The target is argininosuccinate lyase from Pseudomonadota.

Target sequence: MKTVLRIAALMALTAWSGTAAANTFSLTIVNKTRSVVEAFYTSPVGEDDWEEDMLGDEVIAPGKQKTIRFKDDRNVCKYDMRFEFGGGDLEPLEDTQNLCDLGTYTITE

Starting nanobody, numbered sequentially along the chain: QLQLVESGGGLVQAGGSMRLSCAASRNILNYYMGWHRQAPGKQRELVAKIFKPLTEYADSVKGRFTISRDNTKNTVYLQMNSLKVEDTAVYYCAAFLSPTNTRYWGQGTQVTVSS

Backbone model:
């Protein structure tokens, strides 16, 4: 979702204190595979490059889950996702979702 | 462009120990880091790799070699214990960035184990 109010602020206000609305939401990744989820990359739809790994130094073991907090002042909800796996046969999983209201994303084999 | 510089190689007697270091030119958190080795006339083989808390070892070095990393120093280590003559090789540090399918290699450091 683009912030239309930024354009309007140029004519009416010299300083909207960050006319960009910060999106803060949580997403729980549930790993129902027999493989480790080794990395979780996201990128706003329309961007060509993957951003930082949302798992940091951690992984999600088989049968486990992890809740990730997104804080994105770009007011973006639609993301490309990439999950990388280890210890098994799973190829990287890519998907596109509206993450703002999703809540839970479950990975199965 | 990621650059990798190995150090710590040299001559050691069989049964001895040696630690290799691989300094990276940038943050290595999201790189699969590893050590490979190549003996004269042999193919290069994986020795150990590390990604986050996950490690993997070649069967020939399990229990003798330990890979570790220090993300604050952008450095990966290979602790080699109970060295054997067959461990003699050039050891290469490698980094792999999965999202871009990009691999980087260091220039290698010679390890020679004498009997």

Every structure and binding outcome here comes from prediction, and none has been measured.

## Trial 1: N30->R

Would N30->R be a step backward for this binder? No, the prediction is more like standing still. In CDR1, N30 hydrogen-bonds to the target's D53, while arginine only grazes target residues Y41, W50, E51 and E52. That bond seems dispensable at this stage. The starting design remains the parent, the best design so far and the base for the next edit.

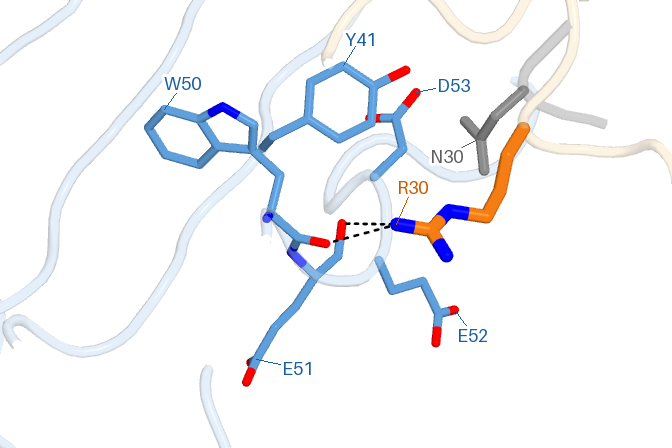
N30->R near target Y41, W50, E51, E52 and D53, with the old side chain gray, the new one orange and target residues blue. Throughout, dashed lines are the polar contacts of just the one model drawn; the text counts only contacts that most of the models share.

## Trial 2: S98->Q

What's the verdict on S98->Q? Unfavourable, with weaker predicted binding. This CDR3 serine hydrogen-bonds to R82 and E84 on a target strand. Glutamine can form hydrogen bonds too, but the variant cannot be placed reliably on the target, so its contacts are unknown.

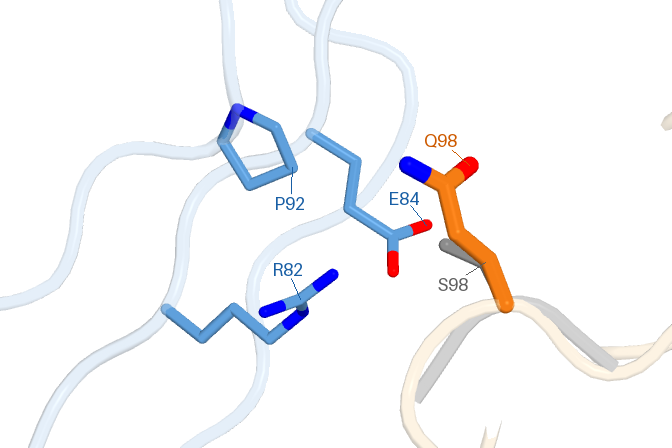
S98->Q with target R82, E84 and P92.

## Trial 3: S98->N

What does S98->N do to the binder's predicted affinity? Lowers it sharply. Serine's bonds to target R82 and E84 again give way to an uncertain binding arrangement. Asparagine is shorter than glutamine yet fares worse, so length alone is unlikely to be the problem.

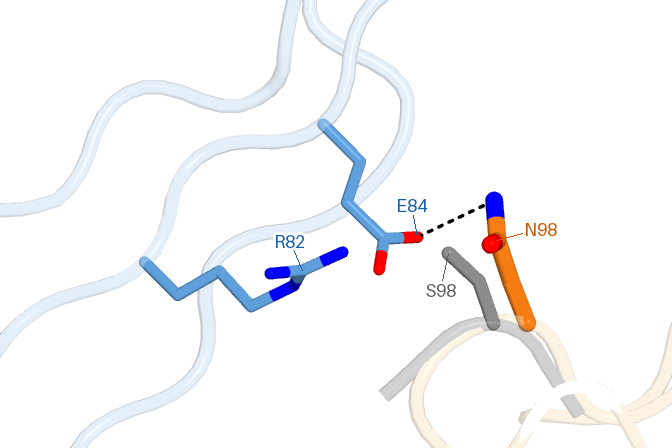
S98->N with target R82 and E84.

## Trial 4: P99->L

Would the binder bind better or worse after P99->L? Much better, according to the prediction. The CDR3 proline rests against the target's Y41 and W50, and leucine keeps both contacts while also reaching R82. The binder's N30 gains a hydrogen bond and packing with Y41 as well.

Leucine probably covers this aromatic patch more fully, and removing proline's backbone constraint may help the loop settle. This variant becomes the parent.

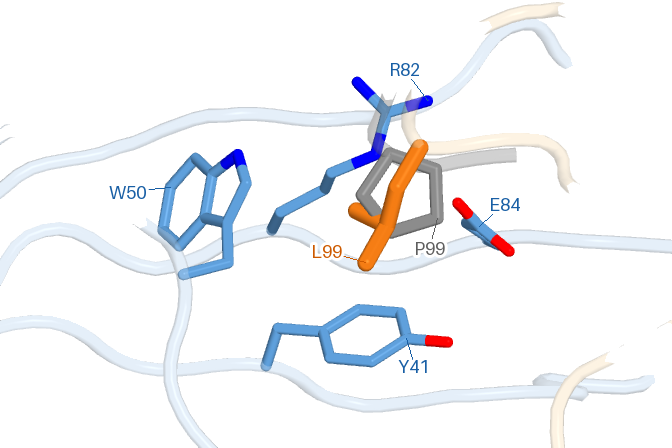
P99->L with target Y41, W50, R82 and E84.

## Trial 5: Y32->H

Would Y32->H set the binder back? No, it is a large predicted step forward. Both tyrosine and histidine at this CDR1 position hydrogen-bond to the target's E38, and elsewhere the binder's S98 loses its bond to target E84.

These contacts don't explain the gain, though the smaller ring may sit more comfortably beside the glutamate. H32 joins L99 in the new parent.

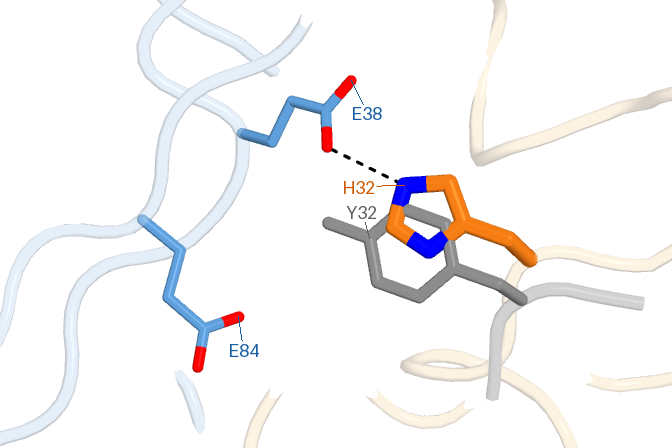
Y32->H with target E38 and E84.

## Trial 6: L29->Y

What's the verdict on L29->Y? Strongly unfavourable, with much weaker binding expected. In CDR1, L29 lies against G56 and D57 of a target loop, whereas tyrosine keeps only the G56 contact. Its broad, rigid ring may follow the loop's surface less well than a branched side chain does.

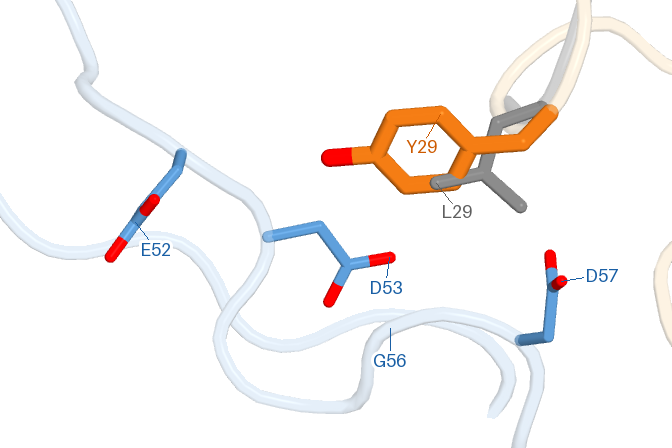
L29->Y with target E52, D53, G56 and D57.

## Trial 7: L29->I

What does L29->I do to affinity for the target? Nothing meaningful, as computed affinity holds steady. Isoleucine sits against target G56 and D57 just as leucine does, suggesting that either branching pattern serves at this size. With no clear gain, the parent keeps L29.

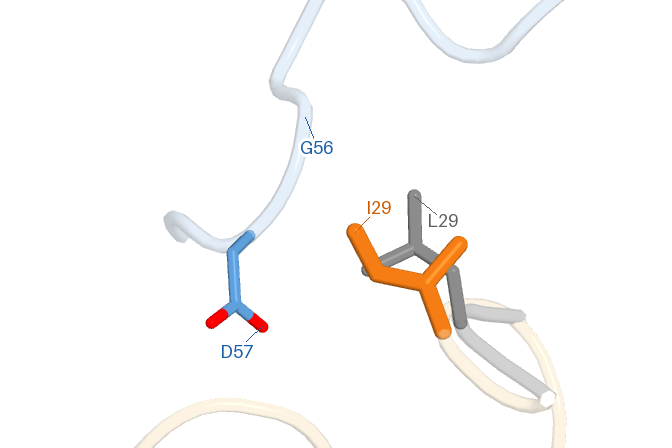
L29->I with target G56 and D57.

## Trial 8: K52->I

Would binding be better or worse after K52->I? Far worse, the prediction says. K52 in CDR2 forms a salt bridge with the target's D53, hydrogen-bonds to the backbone of E38, G56 and E58, and lies along D57, E58 and V59.

The isoleucine variant has no dependable placement. A likely reason is that a hydrocarbon side chain can neither pair with an acid nor donate hydrogen bonds to backbone oxygens.

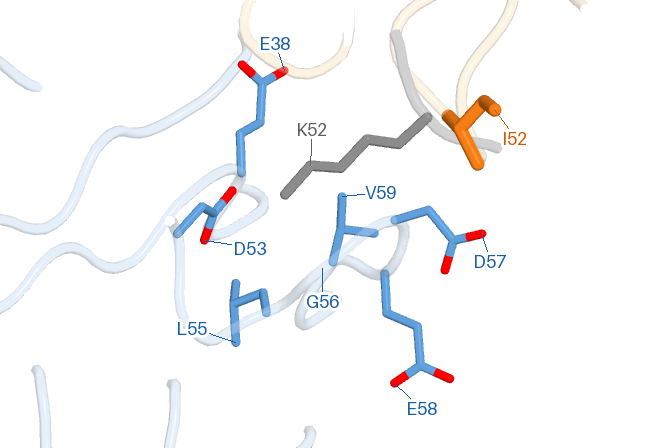
K52->I laid onto the parent's pose, with target E38, D53 and L55 through V59.

## Trial 9: L29->H

Is L29->H a step backward? Yes, predicted binding worsens. Histidine keeps leucine's packing against target G56 and D57 and adds hydrogen bonds to D57 and the G56 backbone. Elsewhere, the binder's S98 regains its bond to target E84, while its N30 stops packing against target D53.

Extra hydrogen bonds need not pay off, since polar groups must give up water to form them. Alongside the tyrosine and isoleucine results, this suggests that position 29 prefers an aliphatic side chain to a ring.

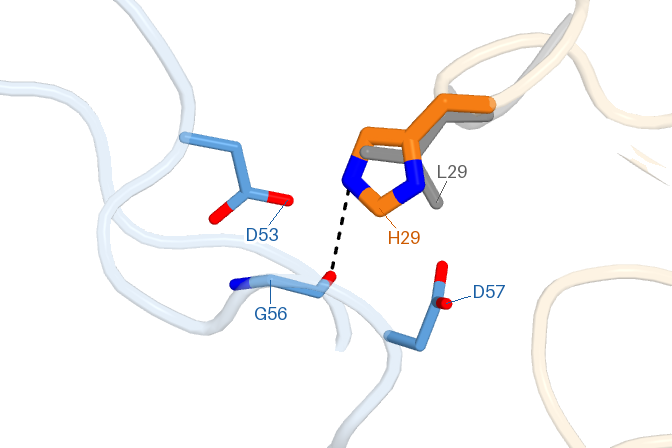
L29->H with target D53, G56 and D57.

## Trial 10: K52->R

What's the verdict on K52->R? Very unfavourable: modelled binding falls steeply. Arginine keeps the positive charge, but no trustworthy arrangement emerges to replace lysine's salt bridge to target D53 and its backbone bonds. Charge alone seems insufficient, perhaps because arginine's wide, flat tip cannot fit where lysine's compact amino group sits.

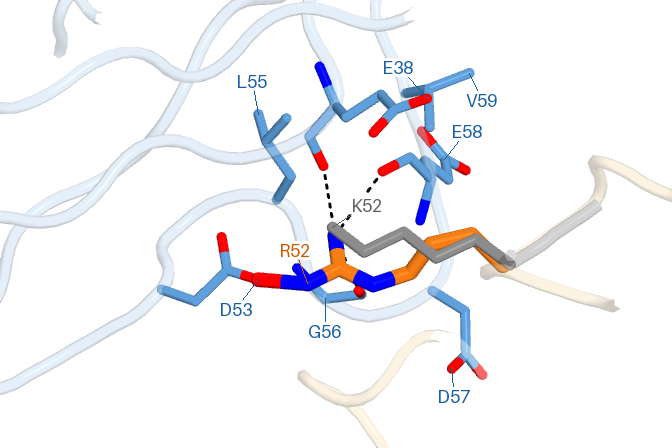
K52->R with target E38, D53 and L55 through V59.

## Trial 11: K52->V

What does K52->V do to the expected affinity? Lowers it greatly. Lysine reaches the target's D53 and nearby backbone, whereas the valine variant's position on the target is unresolved. Short and nonpolar, valine presumably lacks both the reach and the chemistry for this site.

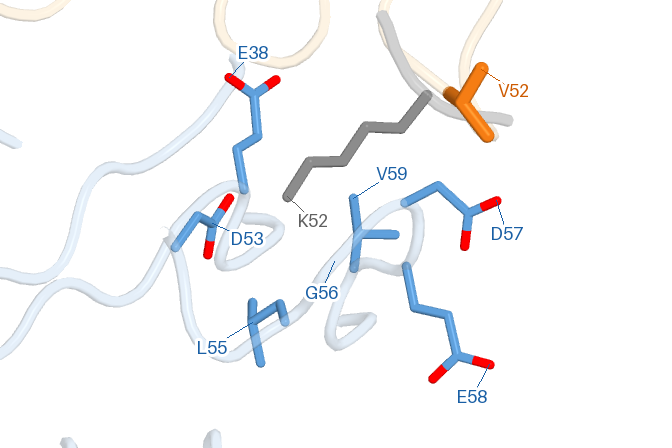
K52->V laid onto the parent's pose, with target E38, D53 and L55 through V59.

## Trial 12: S98->M

Would the binder hold on better or worse after S98->M? Neither, as predicted binding is similar. In the current parent, S98 only brushes target R82 and E84, and methionine settles against E84. The parent keeps serine.

Position 98 can evidently take a longer side chain. The amides tried earlier may suit it poorly, or serine may matter more in the starting design, where it bonds to both target residues. Because the parents differ, these trials cannot separate the two ideas.

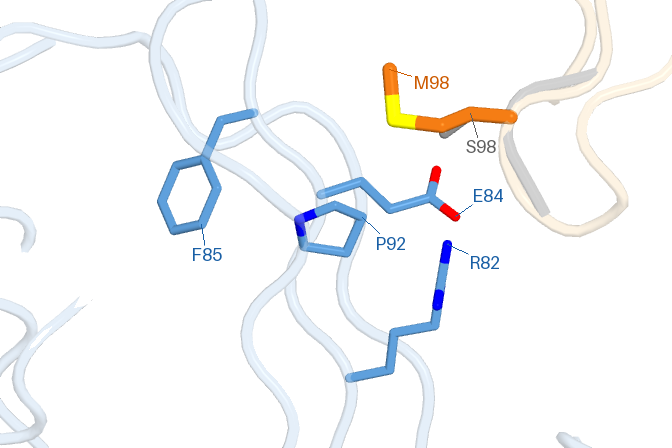
S98->M with target R82, E84, F85 and P92.

## Trial 13: K52->Y

Would K52->Y cost the binder ground? Yes, a great deal in the prediction. Lysine's network with target D53 and the backbone of E38, G56 and E58 gives way to a complex too uncertain to read. Tyrosine's hydroxyl can donate a hydrogen bond, but a bulky, neutral ring is probably a poor substitute for a slender chain with a charged tip.

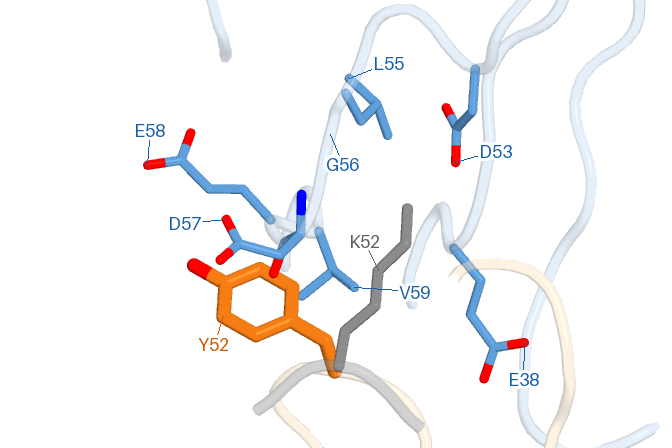
K52->Y laid onto the parent's pose, with target E38, D53 and L55 through V59.

## Trial 14: P53->I

What's the verdict on P53->I? Unfavourable, with binding computed to weaken. Proline and isoleucine at this CDR2 position both touch the target's V59, so the contacts don't account for the loss. One possibility is that proline's rigidity helps hold the neighbouring K52 in place.

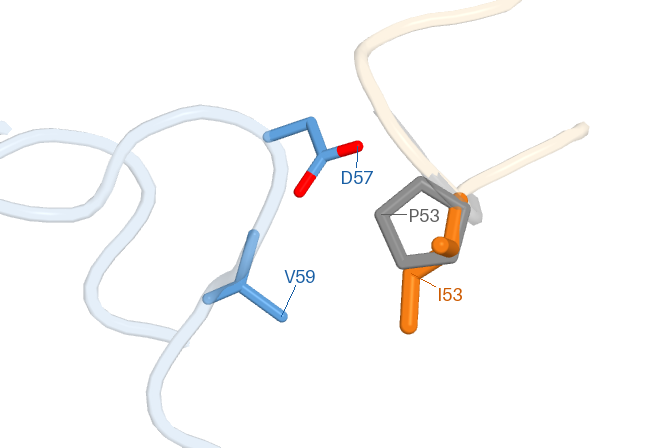
P53->I with target D57 and V59.

## Trial 15: F51->K

What does F51->K do to modelled affinity? Cuts it severely. F51 in CDR2 leans against the target's E38, and the lysine variant finds no convincing way to dock. A positive charge near a glutamate looks attractive on paper, but the ring's packing surface, or its support of the CDR2 loop, seems to matter more.

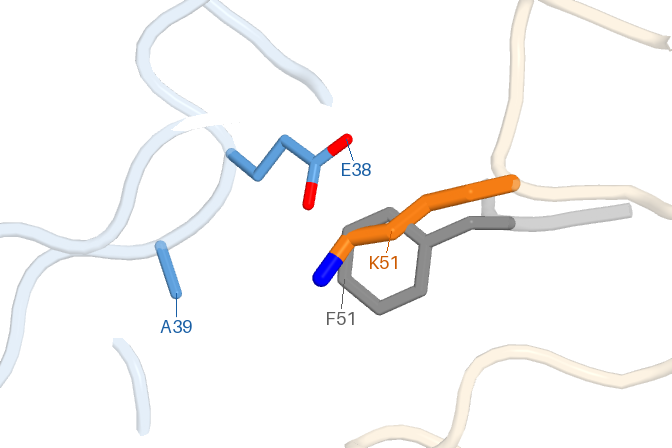
F51->K laid onto the parent's pose, with target E38 and A39.

## Trial 16: L99->W

Would the binder bind better or worse after L99->W? Much worse, by the prediction. Like leucine, tryptophan contacts target Y41, W50 and R82. The binder's F51 picks up packing with target A39, and its S98 bonds to target E84. However, the binder's N30 loses its hydrogen bonds to target Y41 and D53, along with its packing on D53.

The larger ring may shift the binder enough to pull N30 away from its partners. The parent keeps L99.

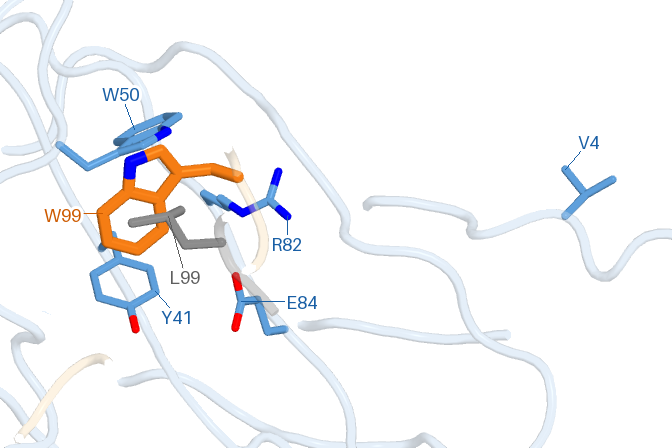
L99->W with target V4, Y41, W50, R82 and E84.

## The design and its target

The best design overall carries P99->L and Y32->H. It is predicted to bind far better than the starting nanobody, and its interface is modelled with confidence.

Final sequence: QLQLVESGGGLVQAGGSMRLSCAASRNILNYHMGWHRQAPGKQRELVAKIFKPLTEYADSVKGRFTISRDNTKNTVYLQMNSLKVEDTAVYYCAAFLSLTNTRYWGQGTQVTVSS

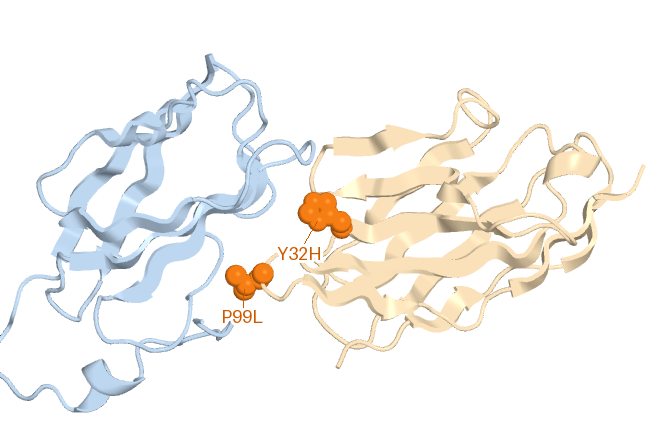
The whole final complex, with the target pale blue, the binder pale orange and the side chains from Y32->H and P99->L as orange spheres.

The predictions favour a binder anchored by lysine at position 52, where it pairs with the target's D53 and bonds to the backbone of E38, G56 and E58. Every replacement tried, even arginine, is far worse. Beside it, they favour keeping the aromatic F51 against target E38 and the rigid P53 against target V59. The binder's L54 also touches V59, though no trial tests it.

In CDR3, the preferred residue at 99 is leucine, a medium-sized hydrophobic side chain that spans target Y41, W50 and R82 and does much better than proline or tryptophan. In CDR1, the predictions favour histidine over tyrosine at 32, facing target E38, and leucine or isoleucine at 29, against target G56 and D57. Binder positions 30 and 98 allow some latitude: N30 bonds to target Y41 and D53 in the final design, but arginine is tolerated in the starting one, and methionine can stand in for S98.

The edits to avoid, on these predictions, are replacing K52 or putting rings at 29, lysine at 51, isoleucine at 53 or tryptophan at 99. Amides at 98 also fare poorly, at least in the starting design. Although the site is rich in acidic residues, it appears to reward a well-fitting shape more than added positive charge or extra hydrogen bonds.